# A nanobody against reactive intermediate imine deaminase A

The target is a homolog of reactive intermediate imine deaminase A from a bilaterian animal, and the sequence used may cover only one domain. The binder is a 122-residue nanobody (VHH).

Target sequence: SQAVLVDRTMYISGQLGMDPASGELVAGGAKEQAKQVTDDLTVIIHELFVTVVKTTVLMADMKDFNDINEIYKQFFKCNFPARAAYQVAALPKGARVEIEAIAIKGPLQDASA

Starting nanobody: EVQLQASGGGFVQPGGSLRLSCAASGATFEIYTMGWFRQAPGKEREFVSAIRTGRITKHYYADSVKGRFTISRDNSKNTVYLQMNSLRAEDTATYYCAWRSFLDSGAGYKYWGQGTQVTVSS

The site combines a helical surface (D40, V43, I44, E47, L48) with loop residues S13 to L16, M18 to G23, F49, P92 and K93, plus strand residue K105. Numbering runs sequentially along each chain and follows no antibody scheme.

All structures and binding effects here are computed, not measured in a laboratory. Each candidate edits the nanobody and is compared with the incumbent, the best design so far.

## The loop around target P20

Candidate 1, R100→I in CDR3, is predicted to be a far worse binder. The arginine only grazes target M18, D19, P20 and G23, yet isoleucine leaves no reliable binding pose. Such light contacts do not explain the loss, though the long polar side chain may support the shape of CDR3.

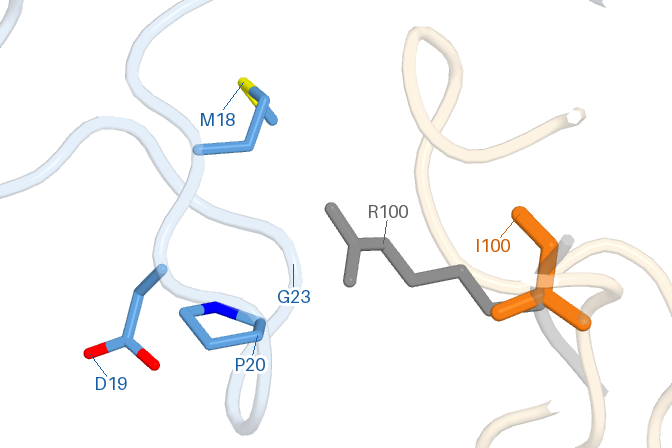
R100→I beside target M18, D19, P20 and G23, with the old side chain gray, the new one orange and target residues blue. Here and below, any dashes link polar atoms that lie close in one sampled model; some don't hold up in repeat predictions, and the text doesn't count them.

When candidate 2, T33→I in CDR1, is modeled, the complex is stabilized. Threonine hardly reaches target P20, whereas isoleucine rests against it, and the larger hydrophobic side chain probably suits the nonpolar proline ring. This becomes the incumbent.

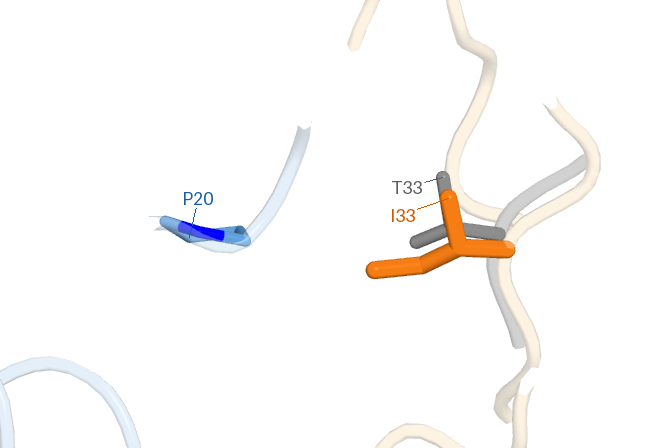
T33→I beside target P20.

## Target Q2, Q15 and L16 and their surroundings

When candidate 3 introduces I56→T in CDR2 with D104→E and G106→A in CDR3, predicted binding improves. T56 keeps the backbone hydrogen bond to target E47 and adds another, as a hydroxyl can with a carboxylate. A106 settles against target L16, which glycine only brushed, while E104 touches target Q2 as aspartate did.

Elsewhere, binder R52 gains a salt bridge to target E47, S101 a hydrogen bond to target Q2, and S105 contact with target Q15. No single edit can be credited, and all three carry forward.

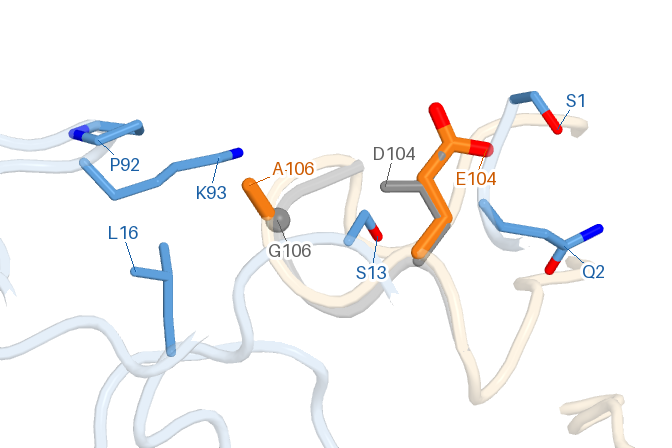
D104→E and G106→A near target Q2, L16, P92 and K93.

Candidate 4 combines F29→L and I33→L in CDR1 with L103→G in CDR3, and is a predicted setback. L29 leaves target Q2, and L33 only skims target P20 and A21. G103 keeps the backbone bond to target Q15 but loses the one to S13, along with packing on Q2 and I44. Lost hydrophobic contact plausibly outweighs small gains by binder I31 and F102.

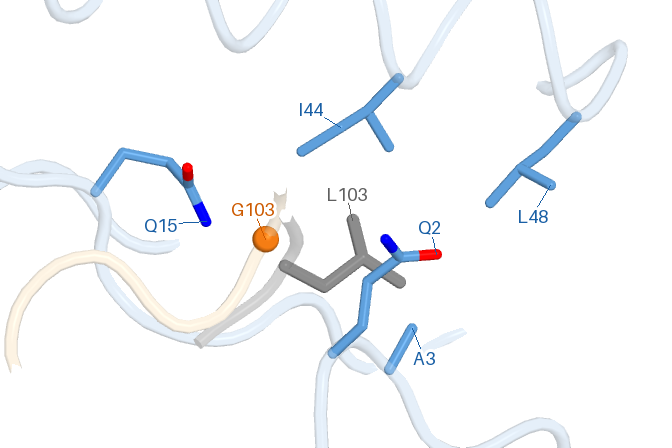
L103→G near target Q2, Q15, I44 and L48.

Predicted binding by candidate 5, with I31→Y in CDR1 and S105→D and Y109→L in CDR3, trails the incumbent's by far. No dependable pose emerges. In the incumbent, I31 lies against target E47 and L48, S105 bonds to the backbone of target L16, and Y109 covers target A21 to G23 while bonding to the A21 backbone. Leucine lacks tyrosine's hydroxyl, but any of the edits could be responsible.

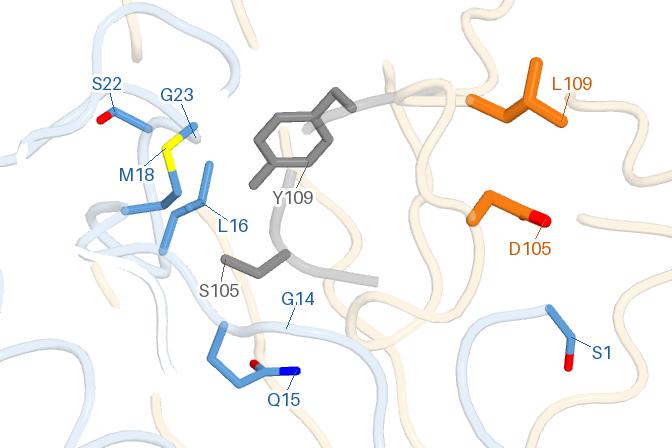
S105→D and Y109→L, laid onto the incumbent's pose, near target Q15, L16, S22 and G23.

Once F29→L is made alone, in candidate 6, the modeled interaction is about as strong as before. Leucine takes over the contact with target Q2, so the aromatic ring seems dispensable. This points to the other edits in candidate 4 as the likelier problem. The incumbent stays.

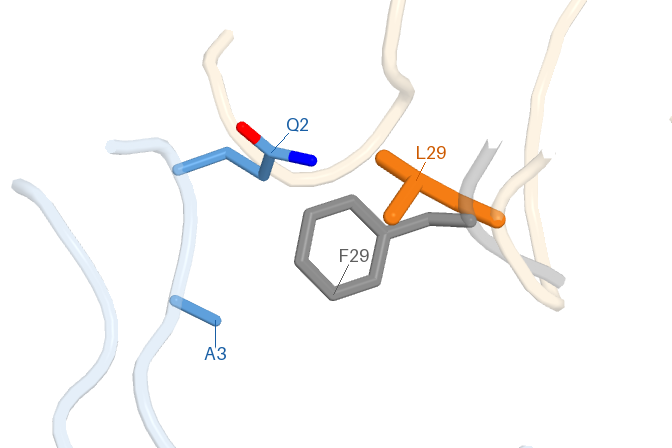
F29→L beside target Q2 and A3.

## The target helix and its flanks

Candidate 7, R52→P in CDR2, is expected to bind far worse. Arginine lies along target V43 and pairs with E47, while proline makes no lasting contact. Binder T56 also loses a hydrogen bond to E47, so proline may disturb the loop as well.

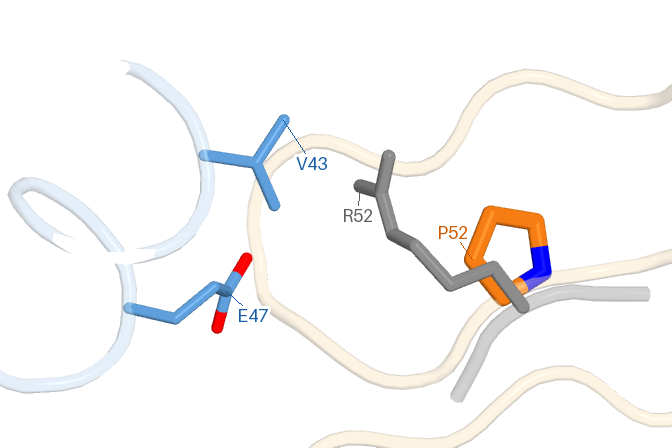
R52→P beside target V43 and E47.

Modeling candidate 8, with F29→Y, F102→I and A106→I, destabilizes the complex. Y29 adds a hydrogen bond to target Q2, and I106 reaches target P92 as well as L16. However, the CDR3 ring of F102 spans target D40, V43 and I44, and isoleucine touches only V43. That shrunken coverage is a plausible cause, though it is not isolated.

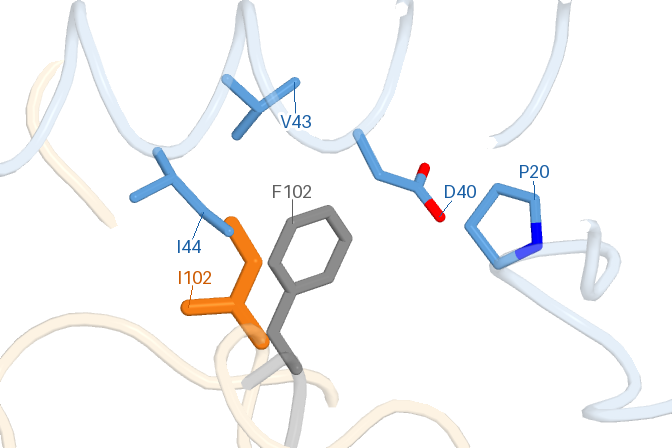
F102→I near target P20, D40, V43 and I44.

When candidate 9 introduces S101→N in CDR3, predicted binding is essentially unchanged. A hydrogen bond to target Q2 becomes simple contact. Binder R100 gains a bond to the backbone of target D19, and R52 loses its salt bridge, changes that may offset each other. The edit is not kept.

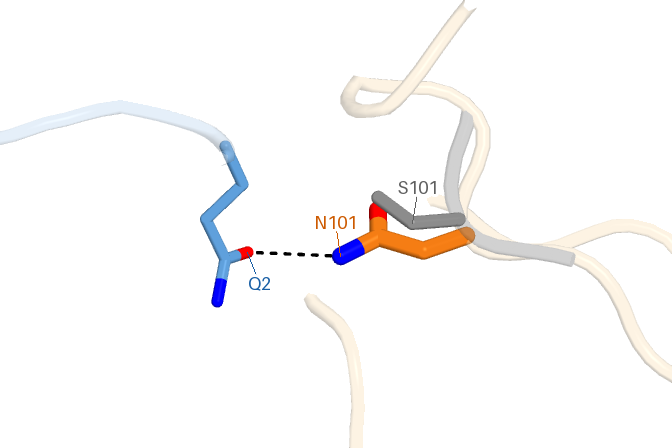
S101→N beside target Q2.

Candidate 10, with I33→L, G54→N and T56→H, is a large predicted setback. It has no credible pose. The edits replace the isoleucine on target P20, a CDR2 glycine at the fringe of target E47, and the threonine bonded to E47. Crowding in CDR2 is one possible reason.

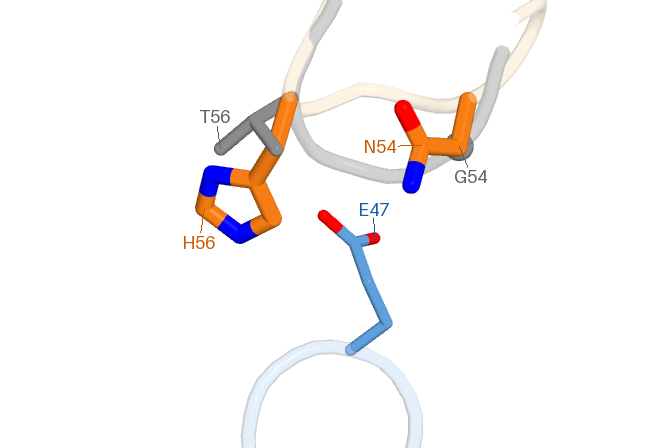
G54→N and T56→H, laid onto the incumbent's pose, near target E47.

Computed binding by candidate 11, with R55→S in CDR2 and R100→K and L103→V in CDR3, falls far below the incumbent's. S55 bonds to target E47 but gives up arginine's contacts with H46 and F49. K100 preserves the bond that R100 now makes to the backbone of target P20. V103 retains target Q15 and I44 but loses Q2 and S13, and the R52 salt bridge also disappears. The shorter side chains may fill the site less well.

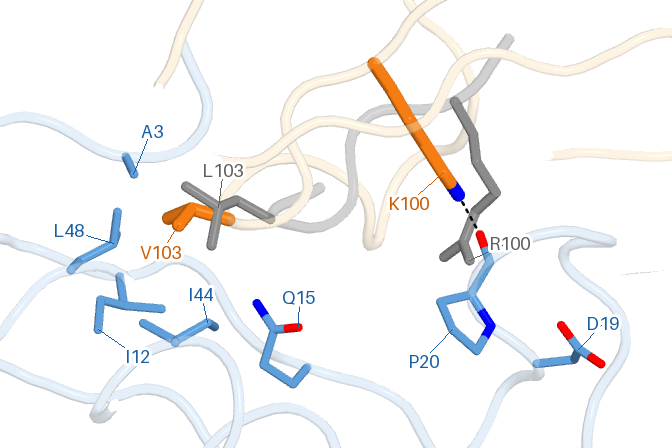
L103→V and R100→K near target Q15, D19, P20 and I44.

Once candidate 12 rebuilds CDR2 with R52→G, G54→Y and R55→L, the predicted interaction is severely undermined. G52 leaves the target, and L55 keeps target E47 but loses H46 and F49. Y54 now rests on target V43 and E47, but binder T56 loses both bonds to E47. Hydrophobic contact appears a poor substitute for polar partners around this glutamate.

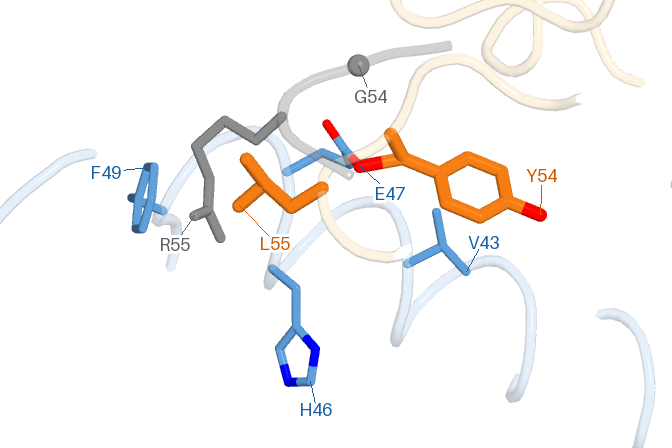
R55→L and G54→Y near target V43, H46, E47 and F49.

## The rim and the patch at target I44 and L48

Candidate 13, with F29→S, K58→R in CDR2 and S101→N, is predicted to be a better binder. Positions 29 and 101 let go of target Q2, and neither residue at 58 has a steady contact. Binder I31 gains target I44 and L103 gains target L48, while the R52 salt bridge is lost. Closer hydrophobic seating may be the reason. S101→N was neutral alone, so the other edits or the combination probably matter. All three enter the incumbent.

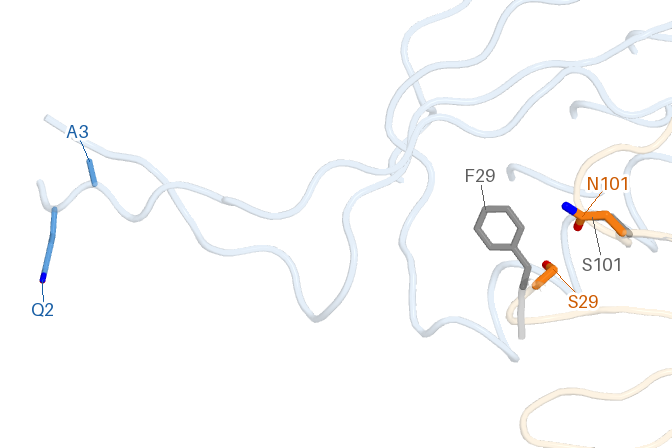
S101→N and F29→S near target Q2 and A3.

When candidate 14 is modeled with I31→V, L103→F and Y109→L, the complex is greatly destabilized. No trustworthy pose remains. I31 and L103 share target I44 and L48 in the incumbent, so shrinking one and enlarging the other may spoil the fit. Losing tyrosine's hold on target A21 to G23 could equally be the cause.

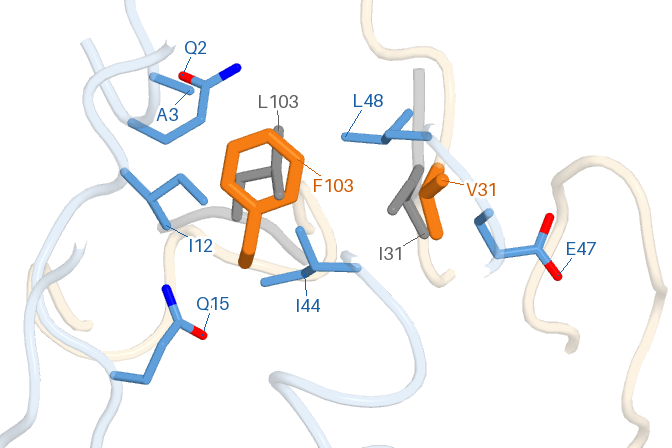
L103→F and I31→V near target Q15, I44, E47 and L48.

When candidate 15 introduces R55→K, T56→S and S105→G, predicted binding weakens. K55 shifts its packing from target E47 to F49, and S56 keeps both bonds to E47. G105 bonds to target L16 through its backbone but no longer packs against Q15. The hydrogen bonds largely survive, so lost packing or added flexibility may be the cost.

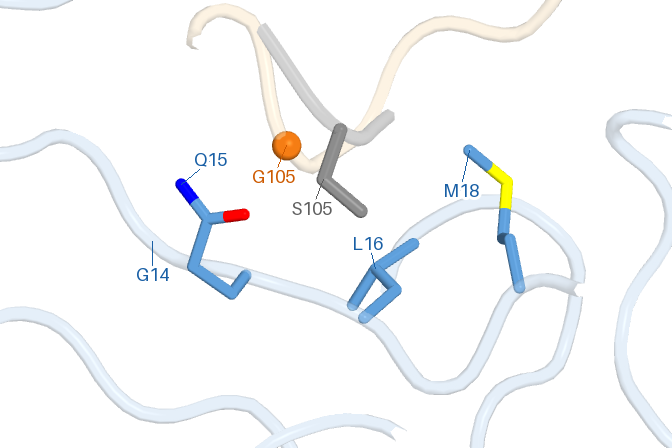
S105→G near target G14, Q15, L16 and M18.

## Target V43 and E47 and the neighboring loops

Candidate 16, R52→Y, is a major predicted setback. Tyrosine still touches target V43, and binder R58 joins it, but I31 loses target L48 and R100 its bond to target P20. Contact with V43 is evidently not enough. Since the incumbent has no salt bridge here, arginine may contribute through shape, flexibility or longer-range charge.

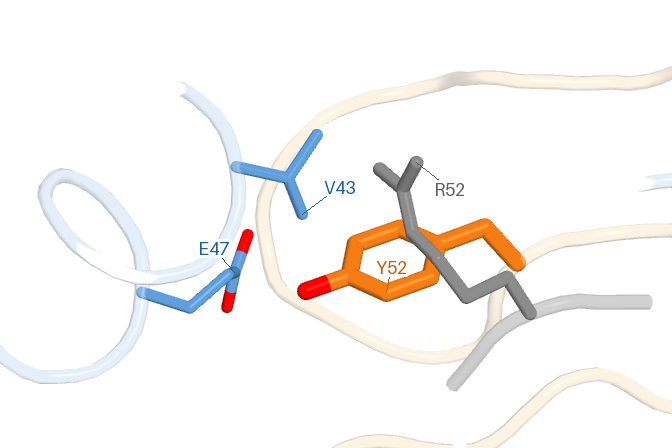
R52→Y beside target V43 and E47.

Modeled binding by candidate 17, with R52→A, T56→D and L103→I, lags far behind the incumbent's. A52 and D56 both lose touch with the target, and aspartate probably repels target E47. I103 keeps target Q15 and I44 but trades S13 and L48 for Q2 and A3.

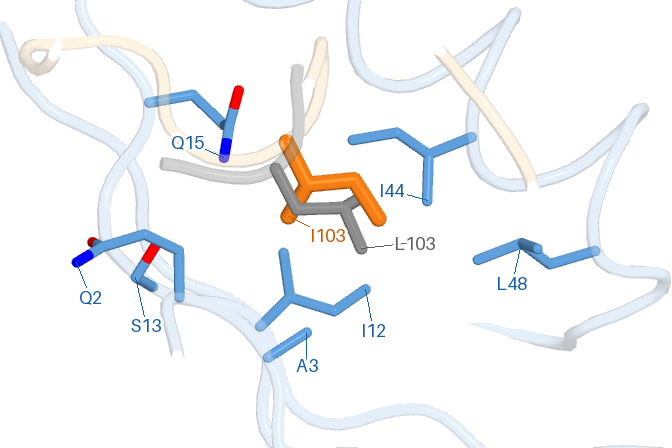
L103→I near target Q2, A3, S13, Q15, I44 and L48.

Once candidate 18 makes I33→D, A50→T in CDR2 and F102→Y, the computed interaction is badly undermined. No convincing pose is found. The original residues lie against target P20, A21 and the helix at V43, respectively. Each edit adds polarity to a largely nonpolar contact, which may be costly to bury.

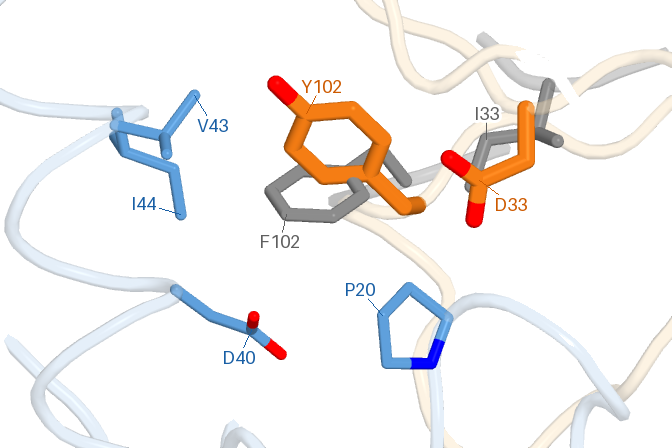
F102→Y and I33→D near target P20, D40, V43 and I44.

Candidate 19, with R55→P, S105→F and Y109→V, is predicted to bind far worse. It too has no reliable pose. Proline lacks a backbone NH to offer target E47, phenylalanine may crowd target Q15 and L16, and valine cannot reproduce tyrosine's reach over target A21 to G23. Their separate effects are unknown.

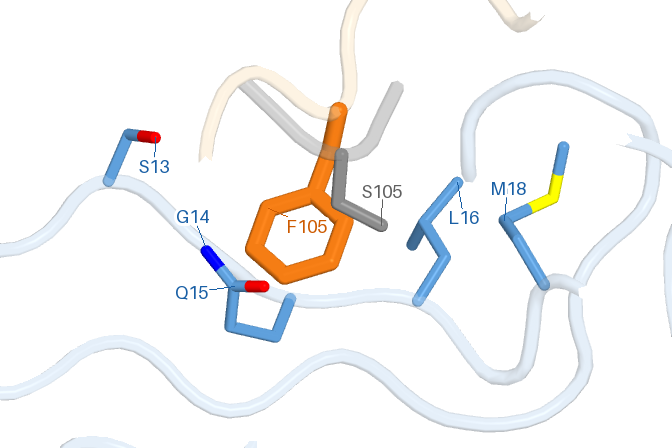
S105→F, laid onto the incumbent's pose, near target S13 to L16 and M18.

## The whole interface

Candidate 13 is the best design overall, with a confidently modeled interface and far better predicted binding than the start. It carries F29→S, T33→I, I56→T, K58→R, S101→N, D104→E and G106→A.

Final nanobody: EVQLQASGGGFVQPGGSLRLSCAASGATSEIYIMGWFRQAPGKEREFVSAIRTGRTTRHYYADSVKGRFTISRDNSKNTVYLQMNSLRAEDTATYYCAWRNFLESAAGYKYWGQGTQVTVSS

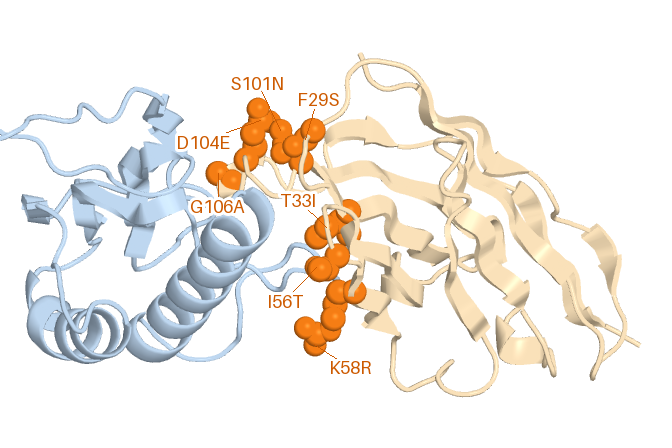
The final complex, with the target pale blue, the binder pale orange and side chains that differ from the start as orange spheres.

The predictions favor well-fitted hydrophobic side chains against the target helix: binder I31 and L103 on I44 and L48, and F102 across D40, V43 and I44. The target loop from P20 to G23 suits binder I33 and Y109, supported by A50 and framework residues F47 and Y60. Target Q15 and L16 suit backbone bonding from binder L103, with small side chains at 105 and 106.

They also favor arginine at binder positions 52 and 100, where single replacements fare very badly. Target E47 is best met by the backbone of binder R55 and a small hydroxyl side chain at 56. Contacts from binder positions 29 and 101 to target Q2 appear optional.

The models discourage acidic residues beside target E47 or P20, proline at binder positions 52 and 55, bulk at 105, and replacing F102, L103 or Y109. Most of these cautions come from combined edits, so they are less certain than the single-edit results.